Client: Which surface of the chaperone PapD from Yokenella regensburgei does this minibinder cover?

Consultant: Mainly an exposed strand and neighbouring loops. The binder's second strand pairs with it, and its first helix lies alongside. All structures and outcomes here are computed, not measured.

Client: The target is: MKLRGQVISAALGGALWLLGPTADATVTPDRTRVIFDAGQPSLSLTVINDDPTSPALAQAWLENEKGARTGLPLAVVPPVQRLEAGARSLVRITALPTASTLPADRESLFYFNLRGIPPRADKPNVLQLAVQTRVKLFWTDPAPVDDPAL

The starting binder is: NFILAFLTIKDEDIEFYFYFYYNNDDDDDDDDDLEKIFRKILKIALKIAKKYKKDDDDDDDTKFWLEFQPDDDDDVYVKEFTFKELKKLLKKLQ

A model of the two together, with the target as the first chain:
């Protein structure tokens, strides 16, 4: 590995003292695969703050198969919410009107992302951990293409 | 003034991204503190990777990327490690 310039020396000397506690904020979804039935207007999933001692922000968003975050036929509500230590909450994924343009003859692949953001550390020398989980979301029509999901 | 380290665990259905951030502090010229920070990051990364893998095979799909970005948003230096390389590095830092 080659580092550009003398950055390691400067960063090590100034920025890297950490002996304090680590915030282990992990916000995780209740499933490793999300199946959105095209016949339903929405689906809910549970998100959990696994940290027994600290609150976290749960940030949720979608990507299409190519990683784009905008212009999607699905929306996440809420995109951000606070979860108290050990708390559970819901995230809803809702079909937008443009979802009617998704192919009916095959699954469409999206990704659901969930990131736990720990509280802002006001003190120096705190190592923080943010965990992001990315799971496949399949938009699926249980009926054949020529059938009633119109 | 951040250590930015990045660990990815991927399989067919799920990907985990672990971001490690460090708040800055006043001046101190003790290099041992840096080693302690990296050792802690590696221990956390190995603990997470071991929990997710749940098996003991030698073939390790787990990747650990150490990303280091100085004060600006221009250059990001990235080093990729396998699970085996992470274990070897942690042992060396002991």
């Amino acid at each position: 590995m080659k580092l550009r310039g003398q950055v390691i020396s400067a960063a090590l000397g100034g920025a890297l003292w950490l002996l304090g506690p680590t915030a282990d904020a992990t916000v995780t979804p209740d499933r490793t695969r999300v199946i959105f039935d095209a016949g339903q207007p929405s689906l809910s999933l549970t998100v959990i703050n696994d940290d027994p001692t600290s609150p976290a922000l749960a940030q949720a968003w979608l990507e299409n198969e190519k990683g784009a975050r905008t212009g999607l036929p699905l929306a996440v509500v809420p995109p951000v919410q606070r979860l108290e230590a050990g708390a559970r909450s819901l995230v809803r994924i809702t079909a937008l009107p443009t979802a009617s343009t998704l192919p009916a003859d095959r699954e469409s692949l999206f990704y659901f992302n969930l990131r736990g953001i720990p509280p802002r550390a006001d003190k120096p020398n705190v190592l923080q951990l943010a965990v992001q989980t990315r799971v496949k979301l399949f938009w699926t029509d249980p009926a054949p293409v020529d059938d009633p999901a119109l | 003034n951040f250590i930015l380290a990045f660990l990815t665990i991927k399989d067919e259905d799920i990907e985990f991204y672990f971001y490690f951030y460090y708040n800055n502090d006043d001046d101190d010229d003790d290099d041992d503190d840096l080693e302690k920070i990296f050792r802690k990051i590696l221990k956390i990364a190995l603990k997470i990777a071991k929990k997710y893998k749940k098996d003991d095979d030698d073939d390790d799909d787990t990747k650990f990327w150490l990303e280091f970005q100085p004060d600006d948003d221009d250059d990001v230096y990235v080093k990729e490690f396998t699970f085996k390389e992470l274990k070897k590095l942690l042992k060396k830092l002991q």

What does D13E do?

Consultant: D13, on the binder's pairing strand, forms a salt bridge with the target's R33. With glutamate, predicted binding is weaker. The binder shifts and the bridge disappears, suggesting that the longer side chain fits poorly in this setting.

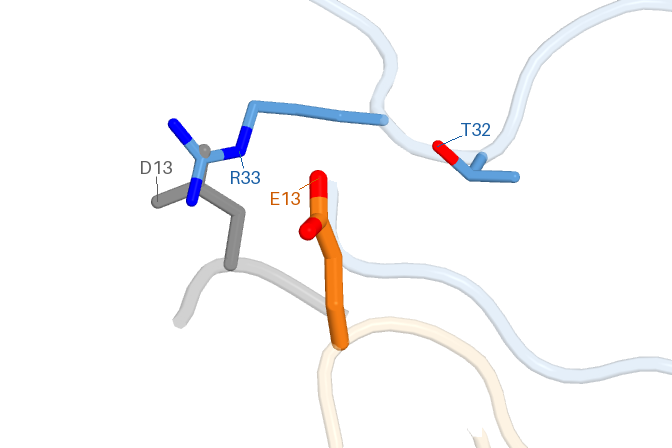
D13E near the target's T32 and R33, with the old side chain gray, the new orange and target residues blue. Here and below, any dashes link polar atoms that lie close in one sampled model; the text follows the consensus of the predictions, so the two can differ.

Client: And I14L, next door?

Consultant: I14 rests against the target's T32, T133 and V135. The change is predicted to be deleterious. In a shifted pose, leucine keeps only T32, so isoleucine's branching near the backbone probably suits this spot better.

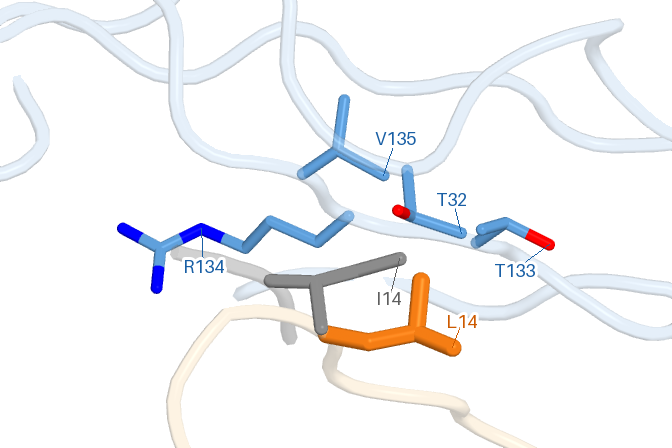
I14L with the target's T32, T133, R134 and V135.

Client: What about Y21F?

Consultant: The binder's Y21 pairs through its backbone with the target's Q128. Removing the hydroxyl is predicted to be neutral, so the starting design stays. Phenylalanine keeps the pairing and lies against the target's P118, Q128 and A130; the hydroxyl seems dispensable.

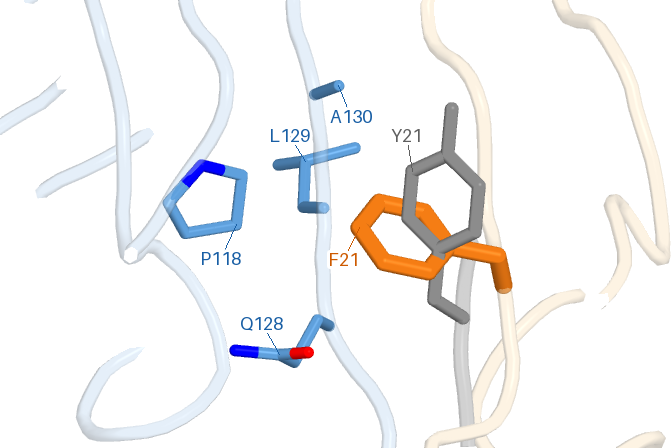
Y21F with the target's P118, Q128, L129 and A130.

Client: Suppose we combine D13E+Y17R+F18Y?

Consultant: Besides D13's salt bridge, this involves Y17, which pairs with the target's Q132 and touches R134, and F18, which covers its L129 and V131. The modelled interaction gets stronger, making this the best design so far. E13 now bridges to R33, R17 keeps the backbone pairing, and Y18 covers the same hydrophobic residues. No single change can take the credit, though D13E evidently depends on context.

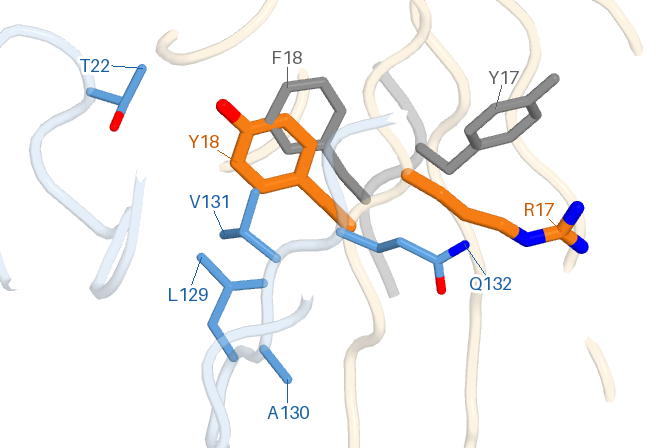
Y17R and F18Y with the target's L129, A130, V131 and Q132.

Client: Building on that, how does I41L fare?

Consultant: I41, in the binder's helix, touches the target's L127. This variant is far less likely to bind, by the model. No reliable pose emerges, so the cause is uncertain; leucine's shape may disturb how the helix sits.

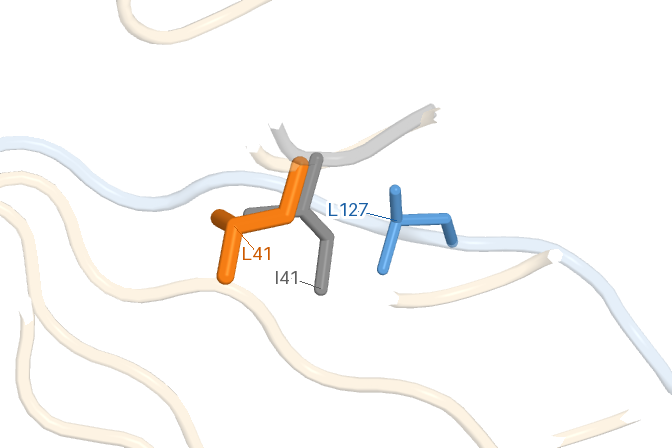
I41L with the target's L127.

Client: What if R17E reverses a charge?

Consultant: The binder's R17 pairs with the target's Q132 through its backbone. Predicted binding weakens. Glutamate keeps that bond, while the pose shifts and the binder's Y21 loses the target's L129. These contacts don't clearly explain the preference.

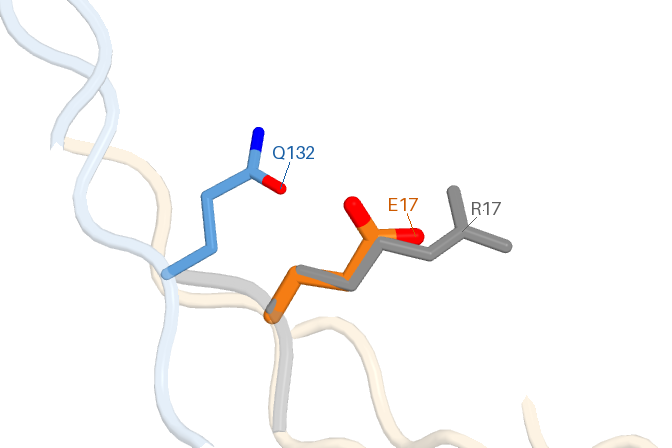
R17E with the target's Q132.

Client: And removing a charge with E12Q?

Consultant: The binder's E12 makes a backbone hydrogen bond to the target's K136. The change is predicted to be advantageous and is carried forward. The binder resettles, with Q12 hydrogen bonding to the target's T32 and leaning on R33. A neutral amide, able to donate and accept hydrogen bonds, may suit that loop better.

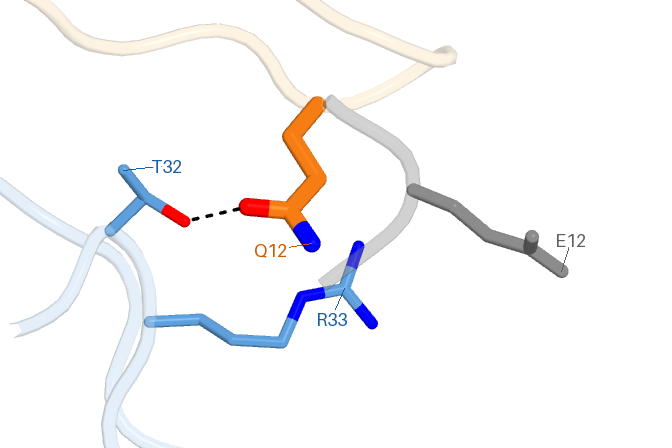
E12Q with the target's T32 and R33.

Client: What happens with F20Y+Y21W+Y52V?

Consultant: F20 covers the target's L127 and L129, and Y21 pairs with its Q128. From the helix, Y52 hydrogen bonds to the target's P29 backbone and touches T32. Together, the changes are predicted to be severely damaging, and no dependable pose remains. A hydroxyl on a greasy patch, a bulkier ring or the lost hydrogen bond could each contribute.

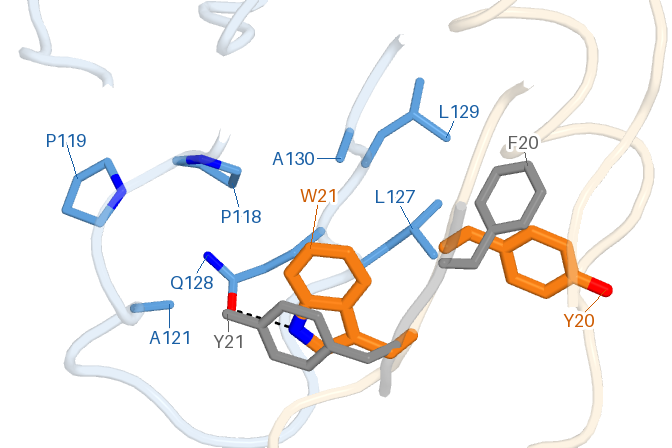
F20Y and Y21W with the target's P118, L127, Q128, L129 and A130.

Client: How about K51I?

Consultant: K51, on the binder's helix, hydrogen bonds to the target's T28 and forms a salt bridge with D50. The modelled interaction gets weaker. In an altered pose, isoleucine meets the target's A15 and L18 instead, which apparently cannot make up for two polar links.

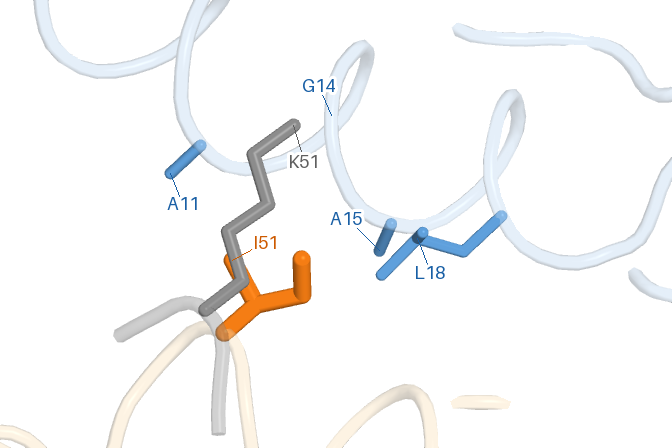
K51I with the target's A11, G14, A15 and L18.

Client: And I44L, on the same helix?

Consultant: I44 sits against the target's V131. Predicted binding is much weaker with leucine. It touches the target's L129 instead, and the binder's I48 loses the target's T26 and T28. Isoleucine's shape probably helps seat this stretch of helix.

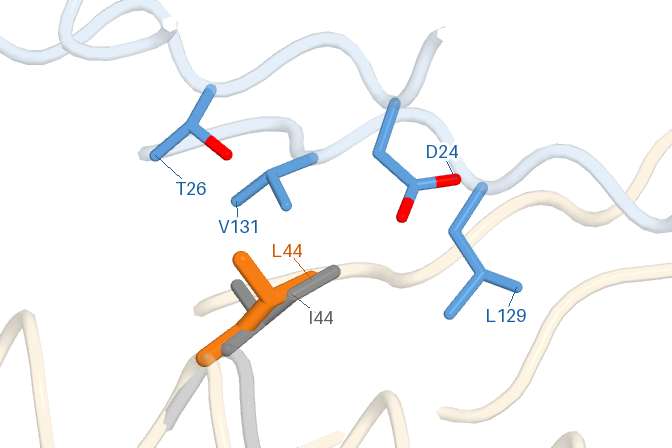
I44L with the target's D24, T26, L129 and V131.

Client: Back on the strand, what does F16L do?

Consultant: The binder's F16 lies against the target's T133. This change is predicted to be beneficial and joins the best design so far. Leucine holds the same contact, while the binder's Q12, I14 and K51 gain packing against the target's T32, V135 and T28, respectively. A smaller hydrophobic side chain may let its neighbours settle closer.

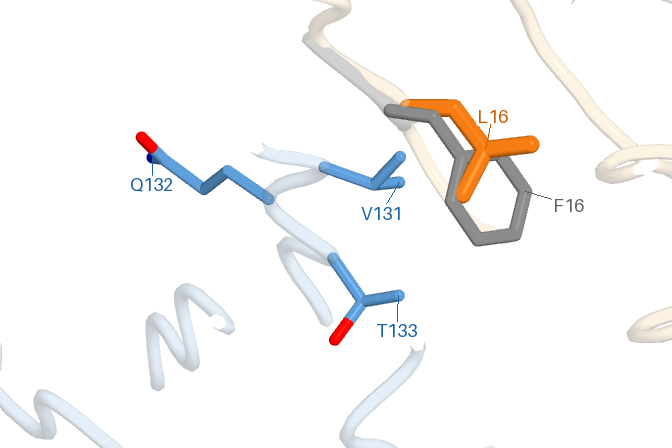
F16L with the target's V131, Q132 and T133.

Client: Then L16Q?

Consultant: L16 likewise touches the target's T133. With glutamine, the design is much less likely to bind, by the model. Q16 adds a hydrogen bond to T133, but the pose moves and the binder's Q12 loses the target's T32 and R33. Burying an amide probably costs more than that bond returns.

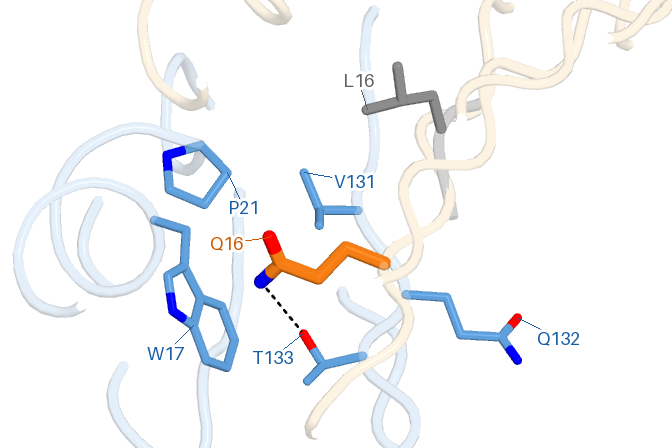
L16Q with the target's W17, P21, V131, Q132 and T133.

Client: Does D71S matter?

Consultant: D71 lies in a binder loop without lasting target contact. The change is predicted to be tolerated, with no clear gain, and is not kept. Serine also stays clear of the target, which probably explains it.

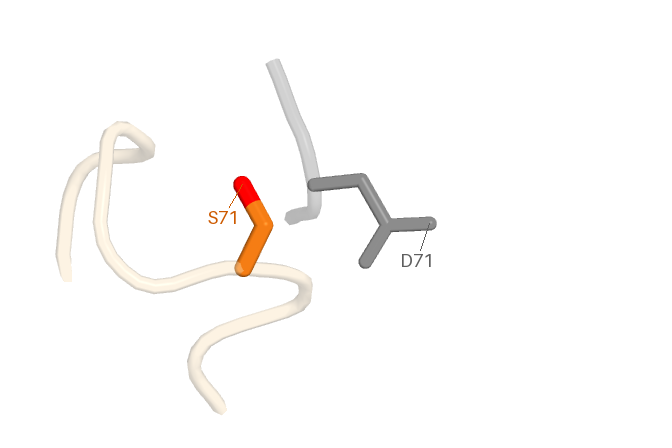
D71S, with no target residue close enough to draw.

Client: What about shortening a side chain with E15D?

Consultant: The binder's E15 engages the target's R134 through backbone pairing, packing and a salt bridge. Predicted binding is weaker. Aspartate retains all three, so the contacts offer little explanation; its lower preference for strands may matter.

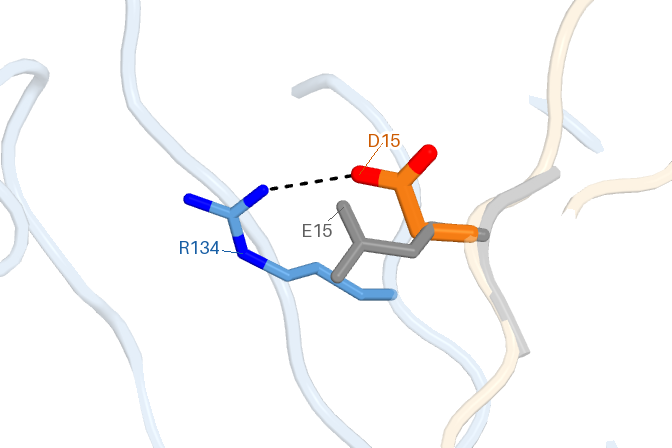
E15D with the target's R134.

Client: And E15P?

Consultant: This replaces the same partner of the target's R134. The modelled interaction gets far weaker, with no trustworthy pose. Proline has neither a charge nor a backbone NH, so it probably disrupts both the salt bridge and the strand pairing.

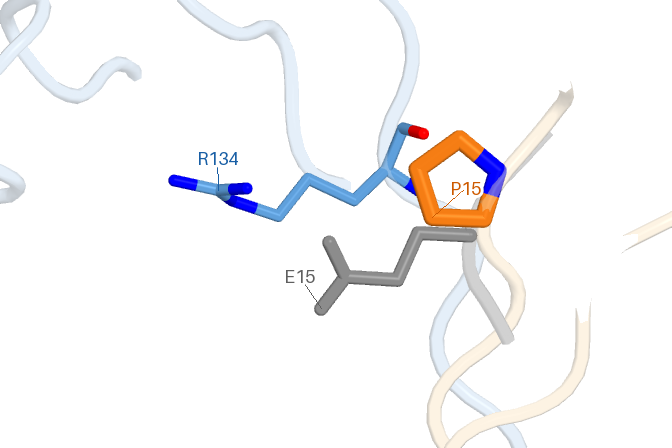
E15P with the target's R134.

Client: How does I44N+I48Y+Y52Q fare?

Consultant: All are on the binder's helix. I44 touches the target's D24 and V131, I48 its T26 and T28, and Y52 its P29 backbone, R31 and T32. The combination is predicted to be deleterious. N44 keeps only V131, Y48 turns to the target's P29, R31 and T133, and Q52 loses the P29 hydrogen bond. The helix probably fits less well, but no one change can be blamed.

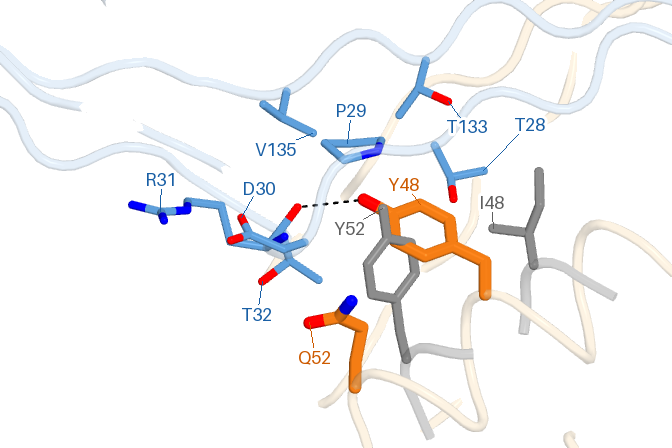
I48Y and Y52Q with the target's T28, P29, R31, T32 and T133.

Client: What about E13L?

Consultant: In the best design so far, E13 only grazes the target's T32. Leucine makes the design less likely to bind, by the model. It merely brushes the target's T32 and R134, so the contacts leave this unexplained.

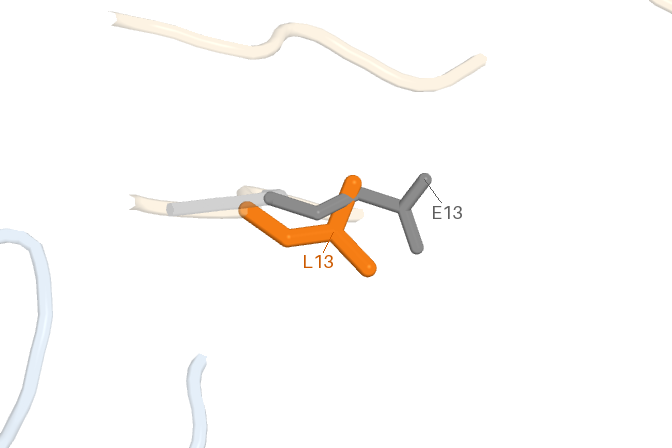
E13L, with no target residue close enough to draw.

Client: Which design comes out best overall?

Consultant: The one carrying E12Q+D13E+F16L+Y17R+F18Y, with a confidently modelled interface and much stronger predicted binding than the start. Its sequence is: NFILAFLTIKDQEIELRYYFYYNNDDDDDDDDDLEKIFRKILKIALKIAKKYKKDDDDDDDTKFWLEFQPDDDDDVYVKEFTFKELKKLLKKLQ

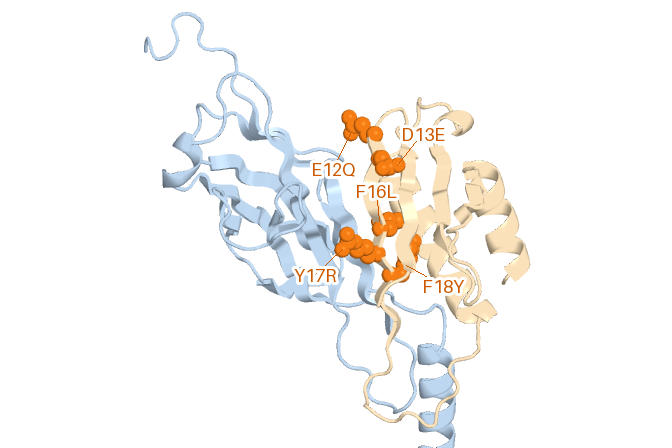
The final complex, with the target pale blue, the binder pale orange and side chains that differ from the start as orange spheres.

Client: So what does this target want from a binder?

Consultant: The predictions favor a strand whose positions 15, 17, 19 and 21 pair with the target's R134, Q132, A130 and Q128. Between these, the binder's I14, L16, Y18 and F20 cover the target's V135, T133, V131, L129 and L127 with largely nonpolar side chains. At binder position 16, leucine is preferred to phenylalanine, and both to glutamine. Position 21 accepts tyrosine or phenylalanine.

The favored polar residues on the binder are Q12 against the target's T32 and R33, E15 against its R134, and K51 against its T28 and D50. The helix does best with isoleucine at 41 and 44, while support for keeping I48 and Y52 comes only from combined changes.

The predictions argue against proline or aspartate at binder position 15, glutamate at 17, and hydrophobic replacements at 13 or 51. They also discourage treating leucine as interchangeable with isoleucine at 14, 41 and 44, where shape seems to matter as much as hydrophobicity.